Designing a minibinder against a sigma-70 region 4 protein

The target is an RNA polymerase sigma-70 region 4 domain-containing protein from Lactobacillaceae, and the sequence here may be just one domain of it. The site is largely helical and rich in acidic side chains, with some polar and hydrophobic surface alongside.

Target sequence: MKTEIEVTKIFVYYVRSALIRRSFQLYREQLNQIEAIPYDTWLIEKLMKSETPQLLERMSFNDIWHMEDFVDNDQLSIALSELNIRQKFILYWKFVENASDYQIGELLGVSGQTISQQRRYALSILADRYFSS

Starting binder, 91 residues: DQLERYEGYAERLKERFEEARAAGDEEGIAIVRRKARRLANRLAKQSEDEDDREFFAELAERFEEAREDDGEPLEAMSRLLEELIERIERQ

The binder presents two helices. On the first, Arg5 pairs with target Asp128, Tyr6 and Tyr9 rest on target Ile78, Arg12 hydrogen-bonds to target Ser81, and Arg16 pairs with target Asp69. On the second, Glu27 pairs with target Arg22, Ile31 and Lys35 lie against target Asp69, and Arg38 meets target Asp72 and Asp74.

However believable they seem, all the structures and binding effects here are computed, not measured. Each mutant is made from the running best, initially the starting binder, and compared with it.

What is the predicted impact of E27R on binding strength? Essentially none, so the starting binder stays. Binder Glu27, in helix 2, forms a salt bridge with target Arg22 and a hydrogen bond with Gln25, but sits near the like-charged Glu29. Arginine keeps the hydrogen bond and leans on Gln25, while now facing a like charge in Arg22. With both charges nearby on the target, the reversal may simply trade one compromise for another.

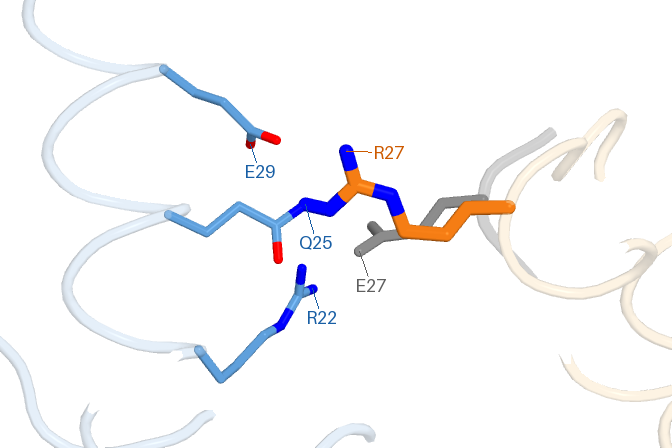
E27R beside target Arg22, Gln25 and Glu29, with the old side chain in gray, the new one in orange and the target's residues in blue. In every panel, a dashed line is a polar contact in that particular model; the text goes by what most predictions agree on, which may be fewer bonds.

Does R16K+E27W+R38K bring about stronger predicted binding than the running best? No, it weakens greatly, and the model cannot place the binder reliably. Binder Arg16 and Arg38 form salt bridges with target aspartates. Lysine keeps their charge but lacks arginine's broad, flat group for gripping a carboxylate, while tryptophan puts a bulky ring in the polar surroundings of position 27. Any of these could be responsible.

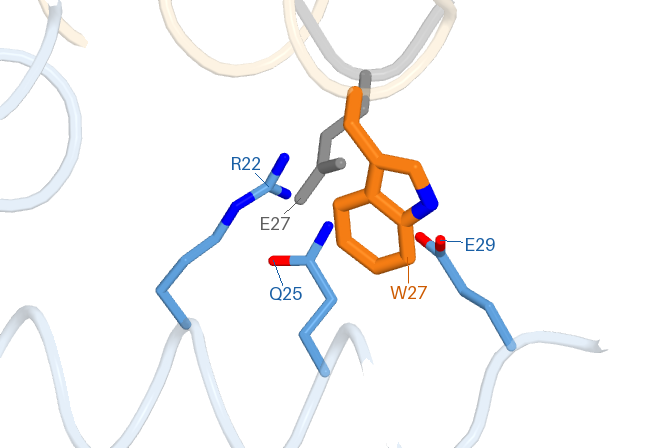
E27W with target Arg22, Gln25 and Glu29.

Is E19Q+E27Q+K35H predicted to be the better binder here? No, it is predicted to be far worse, with no dependable docking. Binder Glu19, in helix 1, only grazes target Asn62 and His66, and glutamine at 27 gives up the charge that pairs with Arg22. Binder Lys35 hydrogen-bonds to the backbone of target Glu68 and Val71 and to Ser77. A shorter, mostly neutral histidine might not reach those partners, though its effect is not isolated.

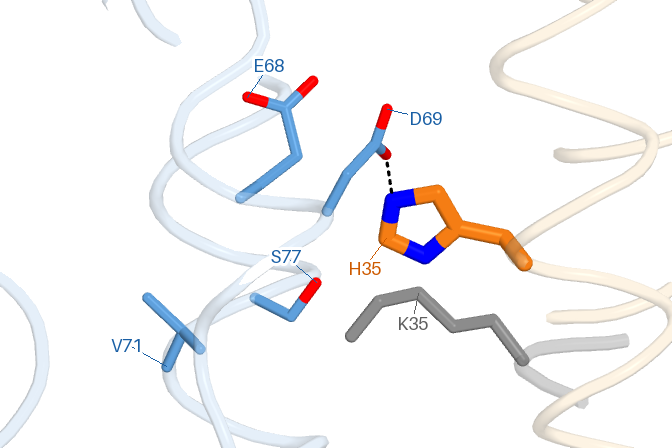
K35H with target Glu68, Asp69, Val71 and Ser77.

Would Y9I+E27T+R38K be expected to outcompete the running best for the target? No, it would plausibly lose by a wide margin, and no convincing complex emerges. Isoleucine removes the ring that binder Tyr9 lays against target Ile78 and Ser81. Threonine is short and uncharged where Glu27 reaches for Arg22, and lysine again replaces Arg38. Both β-branched newcomers also tend to suit helices less well, so several explanations remain open.

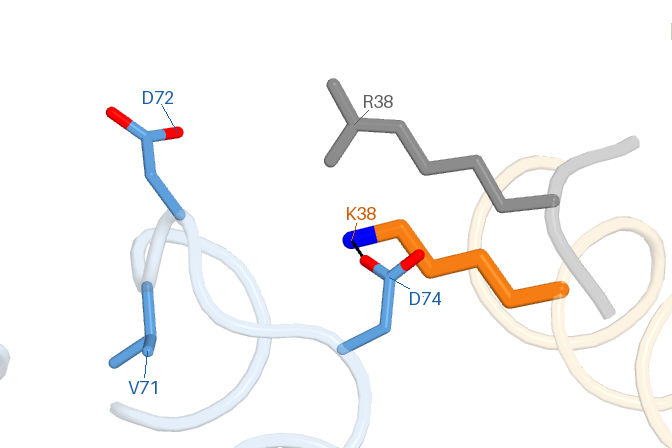
R38K with target Val71, Asp72 and Asp74.

Does Y9F+R12E+R38E bind the target more tightly than the running best in the model? No, predicted binding is much weaker and the binder's position becomes uncertain. Phenylalanine keeps the ring at binder position 9 and drops only the hydroxyl. The other changes put negative charge where Arg12 lies against target Glu82 and where Arg38 pairs with Asp72 and Asp74. Repulsion is a reasonable suspect, but the phenylalanine cannot be judged separately.

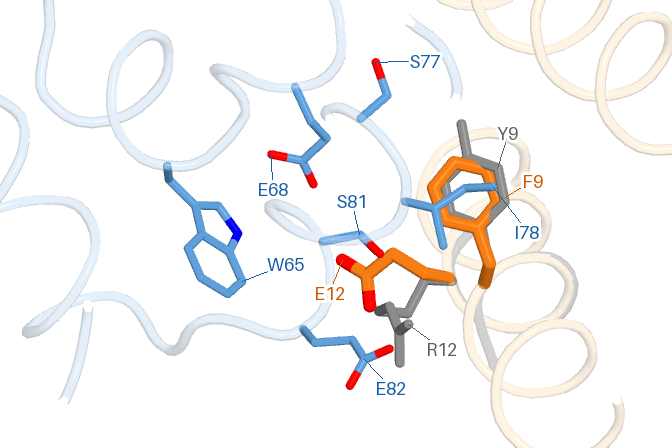
R12E and Y9F, with the mutant laid onto the earlier design's pose, near target Trp65, Glu68, Ser77, Ile78, Ser81 and Glu82.

What does R42L do to predicted binding strength? It increases, and this mutant becomes the running best. Binder Arg42, in helix 2, merely brushes target Asp74, Gln75 and Ile78, and leucine makes no lasting contact here. Elsewhere, binder Gln2 comes to rest on target Ser133. The local contacts do not explain the gain; perhaps an uncharged, helix-friendly side chain sits more comfortably on this already very positive helix.

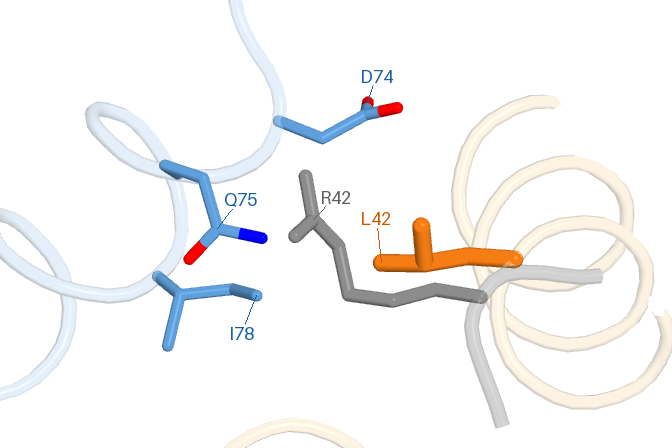
R42L with target Asp74, Gln75 and Ile78.

Does R16K+K35W+R38K bring about stronger computed binding than the running best? No, it falls sharply, leaving no trustworthy binding arrangement. Lysines replace the binder arginines that pair with target Asp69 and Asp74. Tryptophan, meanwhile, substitutes a large neutral ring for the slender Lys35, whose tip reaches the target backbone. The acidic patch may be poorly served at all of these positions at once.

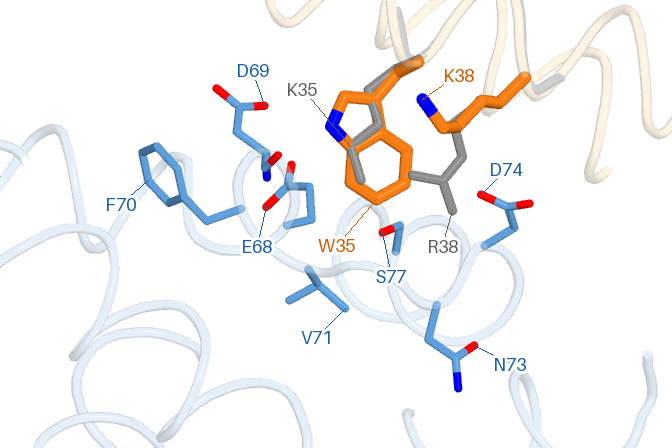
R38K and K35W, with the mutant laid onto the earlier design's pose, near target Glu68, Asp69, Val71, Asp74 and Ser77.

Is E27R predicted to give the better binder now that Leu42 is in place? No, it is predicted to be worse. Binder Arg27 forms a salt bridge with target Glu29, but it faces Arg22 in place of glutamate's favorable pairing, and this time the Gln25 hydrogen bond goes. Binder Gln2 also leaves target Ser133. Those losses may tip the balance, and a change that looks neutral in one background need not be neutral in another.

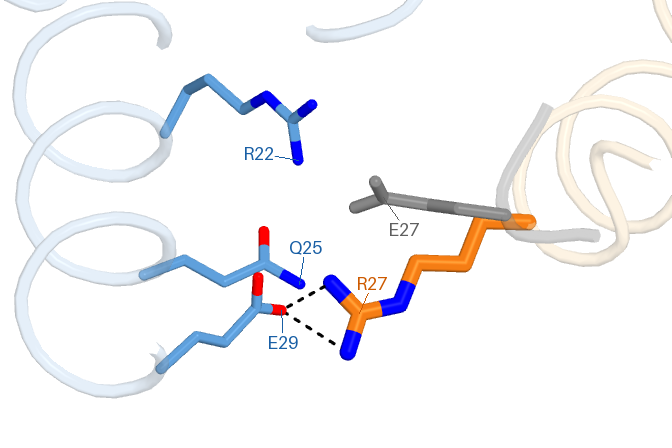
E27R in the Leu42 binder, with target Arg22, Gln25 and Glu29.

Would Q2E+R12F+E19R be expected to outcompete the running best? No, it would plausibly lose badly, and the model settles on no clear placement. All the changes lie in binder helix 1. Glutamate adds charge where Gln2 touches target Ser133, phenylalanine cannot donate Arg12's hydrogen bond to the Ser81 backbone, and arginine replaces Glu19, which in the running best hydrogen-bonds to His66. The blame cannot be divided among them.

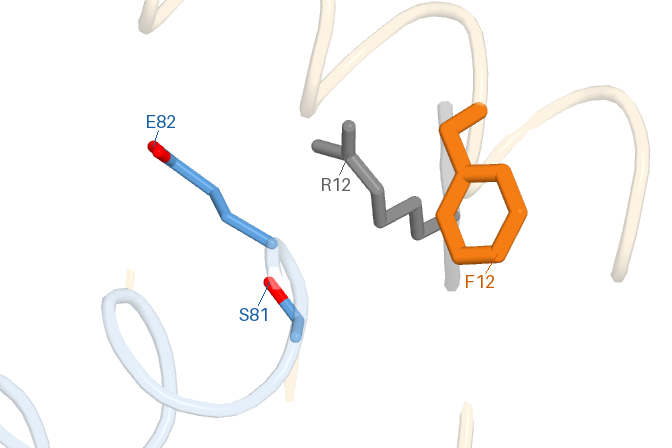
R12F with target Ser81 and Glu82.

Does Y6L bind the target more tightly than the running best, as modelled? No, predicted binding is far weaker, without a reliable docked structure. Binder Tyr6, in helix 1, lies against target Ile78. Leucine is hydrophobic too, but it is shorter and has neither a flat ring nor a hydroxyl. Since this change comes alone, it suggests that the position needs more than a greasy side chain.

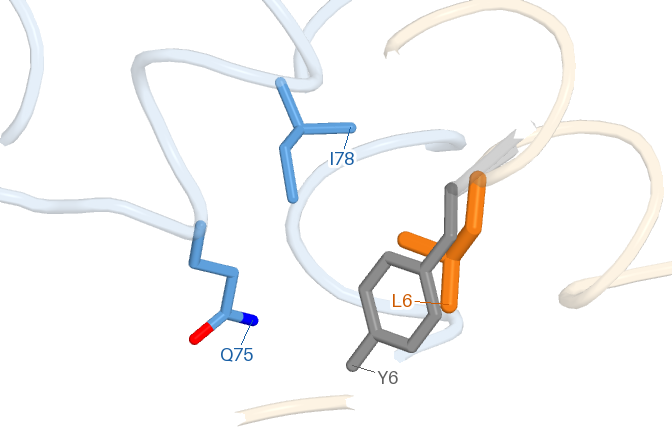
Y6L with target Gln75 and Ile78.

What is the predicted impact of L42M? Binding strength is about the same, and leucine stays. Methionine at binder position 42 reaches target Asp74, which leucine does not steadily touch in the running best. A nonpolar touch on a charged residue probably offers little, and the tie fits the idea that either uncharged, helix-friendly side chain will serve.

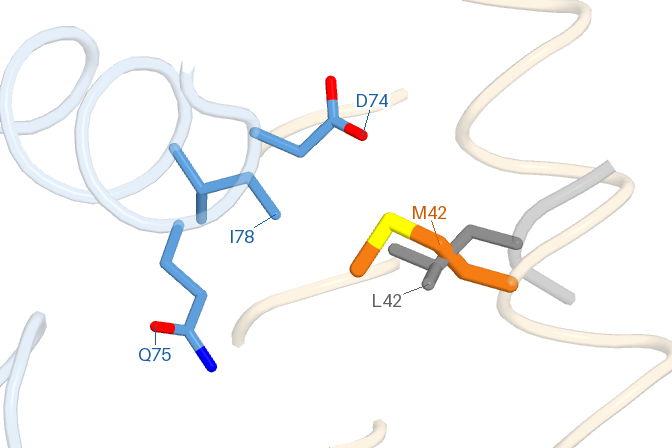
L42M with target Asp74, Gln75 and Ile78.

Does R16G+E19L+K35Y bring about stronger predicted binding? No, it drops steeply, and how the partners meet becomes unclear. Glycine removes the side chain with which binder Arg16 engages target His66 and Asp69, and may loosen helix 1. Leucine cannot make Glu19's hydrogen bond to His66, and tyrosine takes away Lys35's charge beside Asp69. Together they plausibly strip this polar patch of its partners.

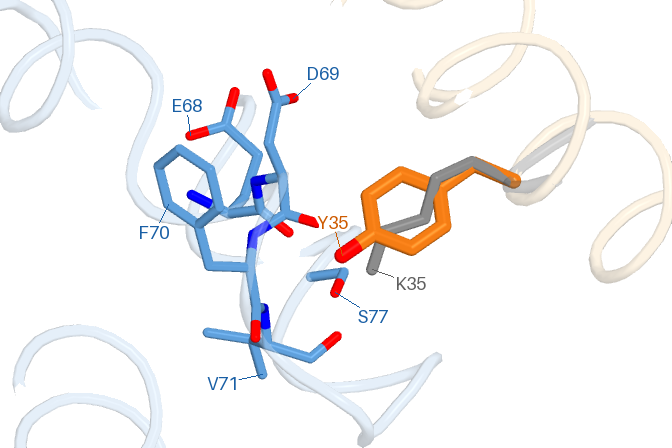
K35Y, with the mutant laid onto the earlier design's pose, near target Glu68, Asp69, Phe70, Val71 and Ser77.

Is E27V predicted to be the better binder? No, it is predicted to be far worse, and the modelled complex is doubtful. Valine can supply neither binder Glu27's salt bridge to target Arg22 nor its hydrogen bond to Gln25. Yet arginine gives up those same interactions at a smaller cost, so the contacts alone do not explain the size of the drop. Valine's β-branched shape may also unsettle helix 2.

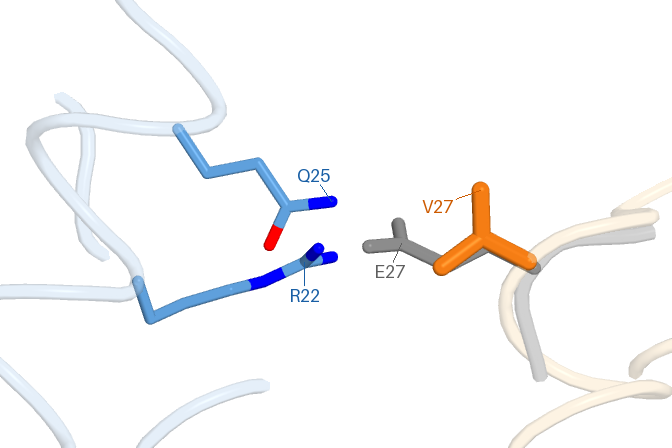
E27V with target Arg22 and Gln25.

Would Q2I+Y9L+K35R be expected to outcompete the running best? No, it would plausibly fall far behind, with no well-defined fit. Isoleucine replaces binder Gln2 beside target Ser133, and leucine removes Tyr9's ring from Ile78 and Ser81. Arginine preserves the charge at 35, but its wider tip may not fit where lysine meets the target backbone. Again, no single change can be singled out.

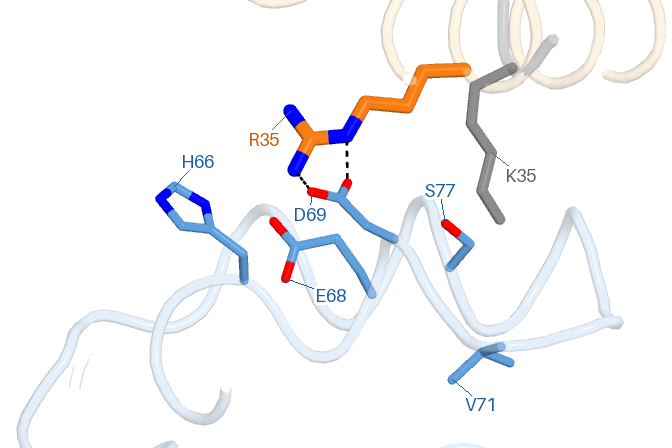
K35R with target His66, Glu68, Asp69, Val71 and Ser77.

Does G8A+L13K+S47V bind the target more tightly than the running best in the model? Yes, it is predicted to, and all three changes are carried forward. None of the old residues has a steady target contact, nor does Ala8 in helix 1 or Val47 in a loop. Binder Lys13, in helix 1, forms salt bridges with target Glu68 and Asp69. That charge match is an appealing explanation, though alanine may also firm up the helix and neither is tested alone.

Other contacts shift too. Binder Arg5 now lies against target Glu82, Tyr6 hydrogen-bonds to Gln75, and Tyr9 to Ser77. Binder Glu27 loses its interactions with target Arg22, Gln25 and Glu29, so these are evidently not required for a favorable prediction.

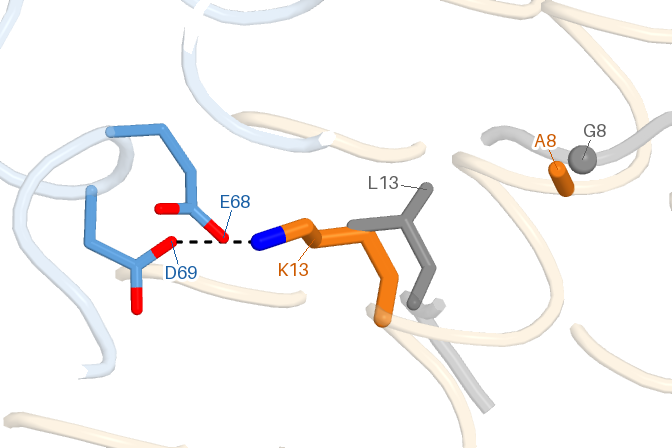
L13K and G8A with target Glu68 and Asp69.

What is the predicted impact of G28A on binding strength? It increases, and the change is kept. Neither glycine nor alanine at binder position 28 steadily touches the target, although binder Arg5 gains a hydrogen bond to the backbone of target Arg129 some distance away. The benefit is presumably indirect: alanine favors a helix more than glycine does and may steady helix 2.

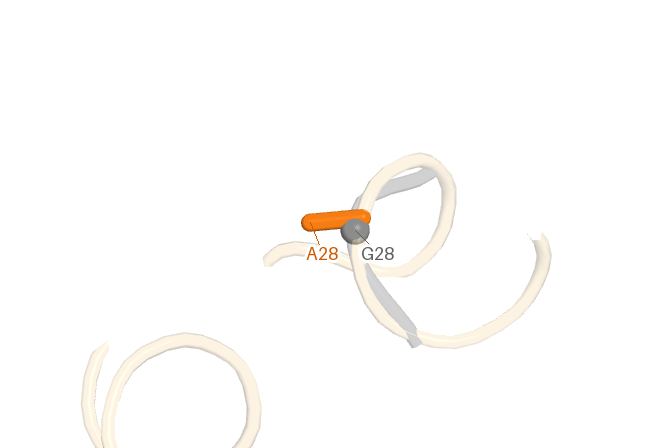
G28A, with the old binder laid onto the new pose and no target residue close enough to be drawn.

The overall best is therefore G8A+L13K+G28A+R42L+S47V. It is predicted to bind far better than the starting binder, and its interface is modelled with confidence.

Final binder: DQLERYEAYAERKKERFEEARAAGDEEAIAIVRRKARRLANLLAKQVEDEDDREFFAELAERFEEAREDDGEPLEAMSRLLEELIERIERQ

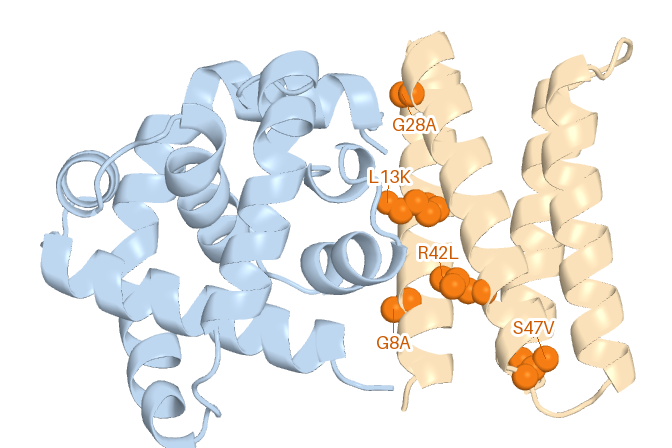
The whole final complex, with the target in pale blue, the binder in pale orange and the side chains that differ from the start as orange spheres.

So what does this target want? The predictions favor long, positive binder side chains facing its acidic residues: Lys13 at Glu68 and Asp69, Arg16 at Asp69, Arg38 at Asp74, and Arg5 at Glu82. They favor tyrosines at binder positions 6 and 9 over target Ile78, with Tyr9 also bonding to Ser77. Hydrogen bonds from binder Arg12 to target Ser81, Glu19 to His66, and Lys35 to the Val71 backbone fill out the interface, along with Ile31 resting on Asp69. At the margins, they favor leucine or methionine at binder position 42 and alanine over glycine at 28.

The predictions most directly discourage leucine at binder position 6 and valine at 27, where arginine also brings no gain. Replacing Tyr9, Arg12, Arg16, Lys35 or Arg38 looks risky even when the ring or charge is preserved, though that evidence comes only from combined changes. Overall, they favor keeping these aromatic and charged contacts and making changes at nearby positions that hardly engage the target.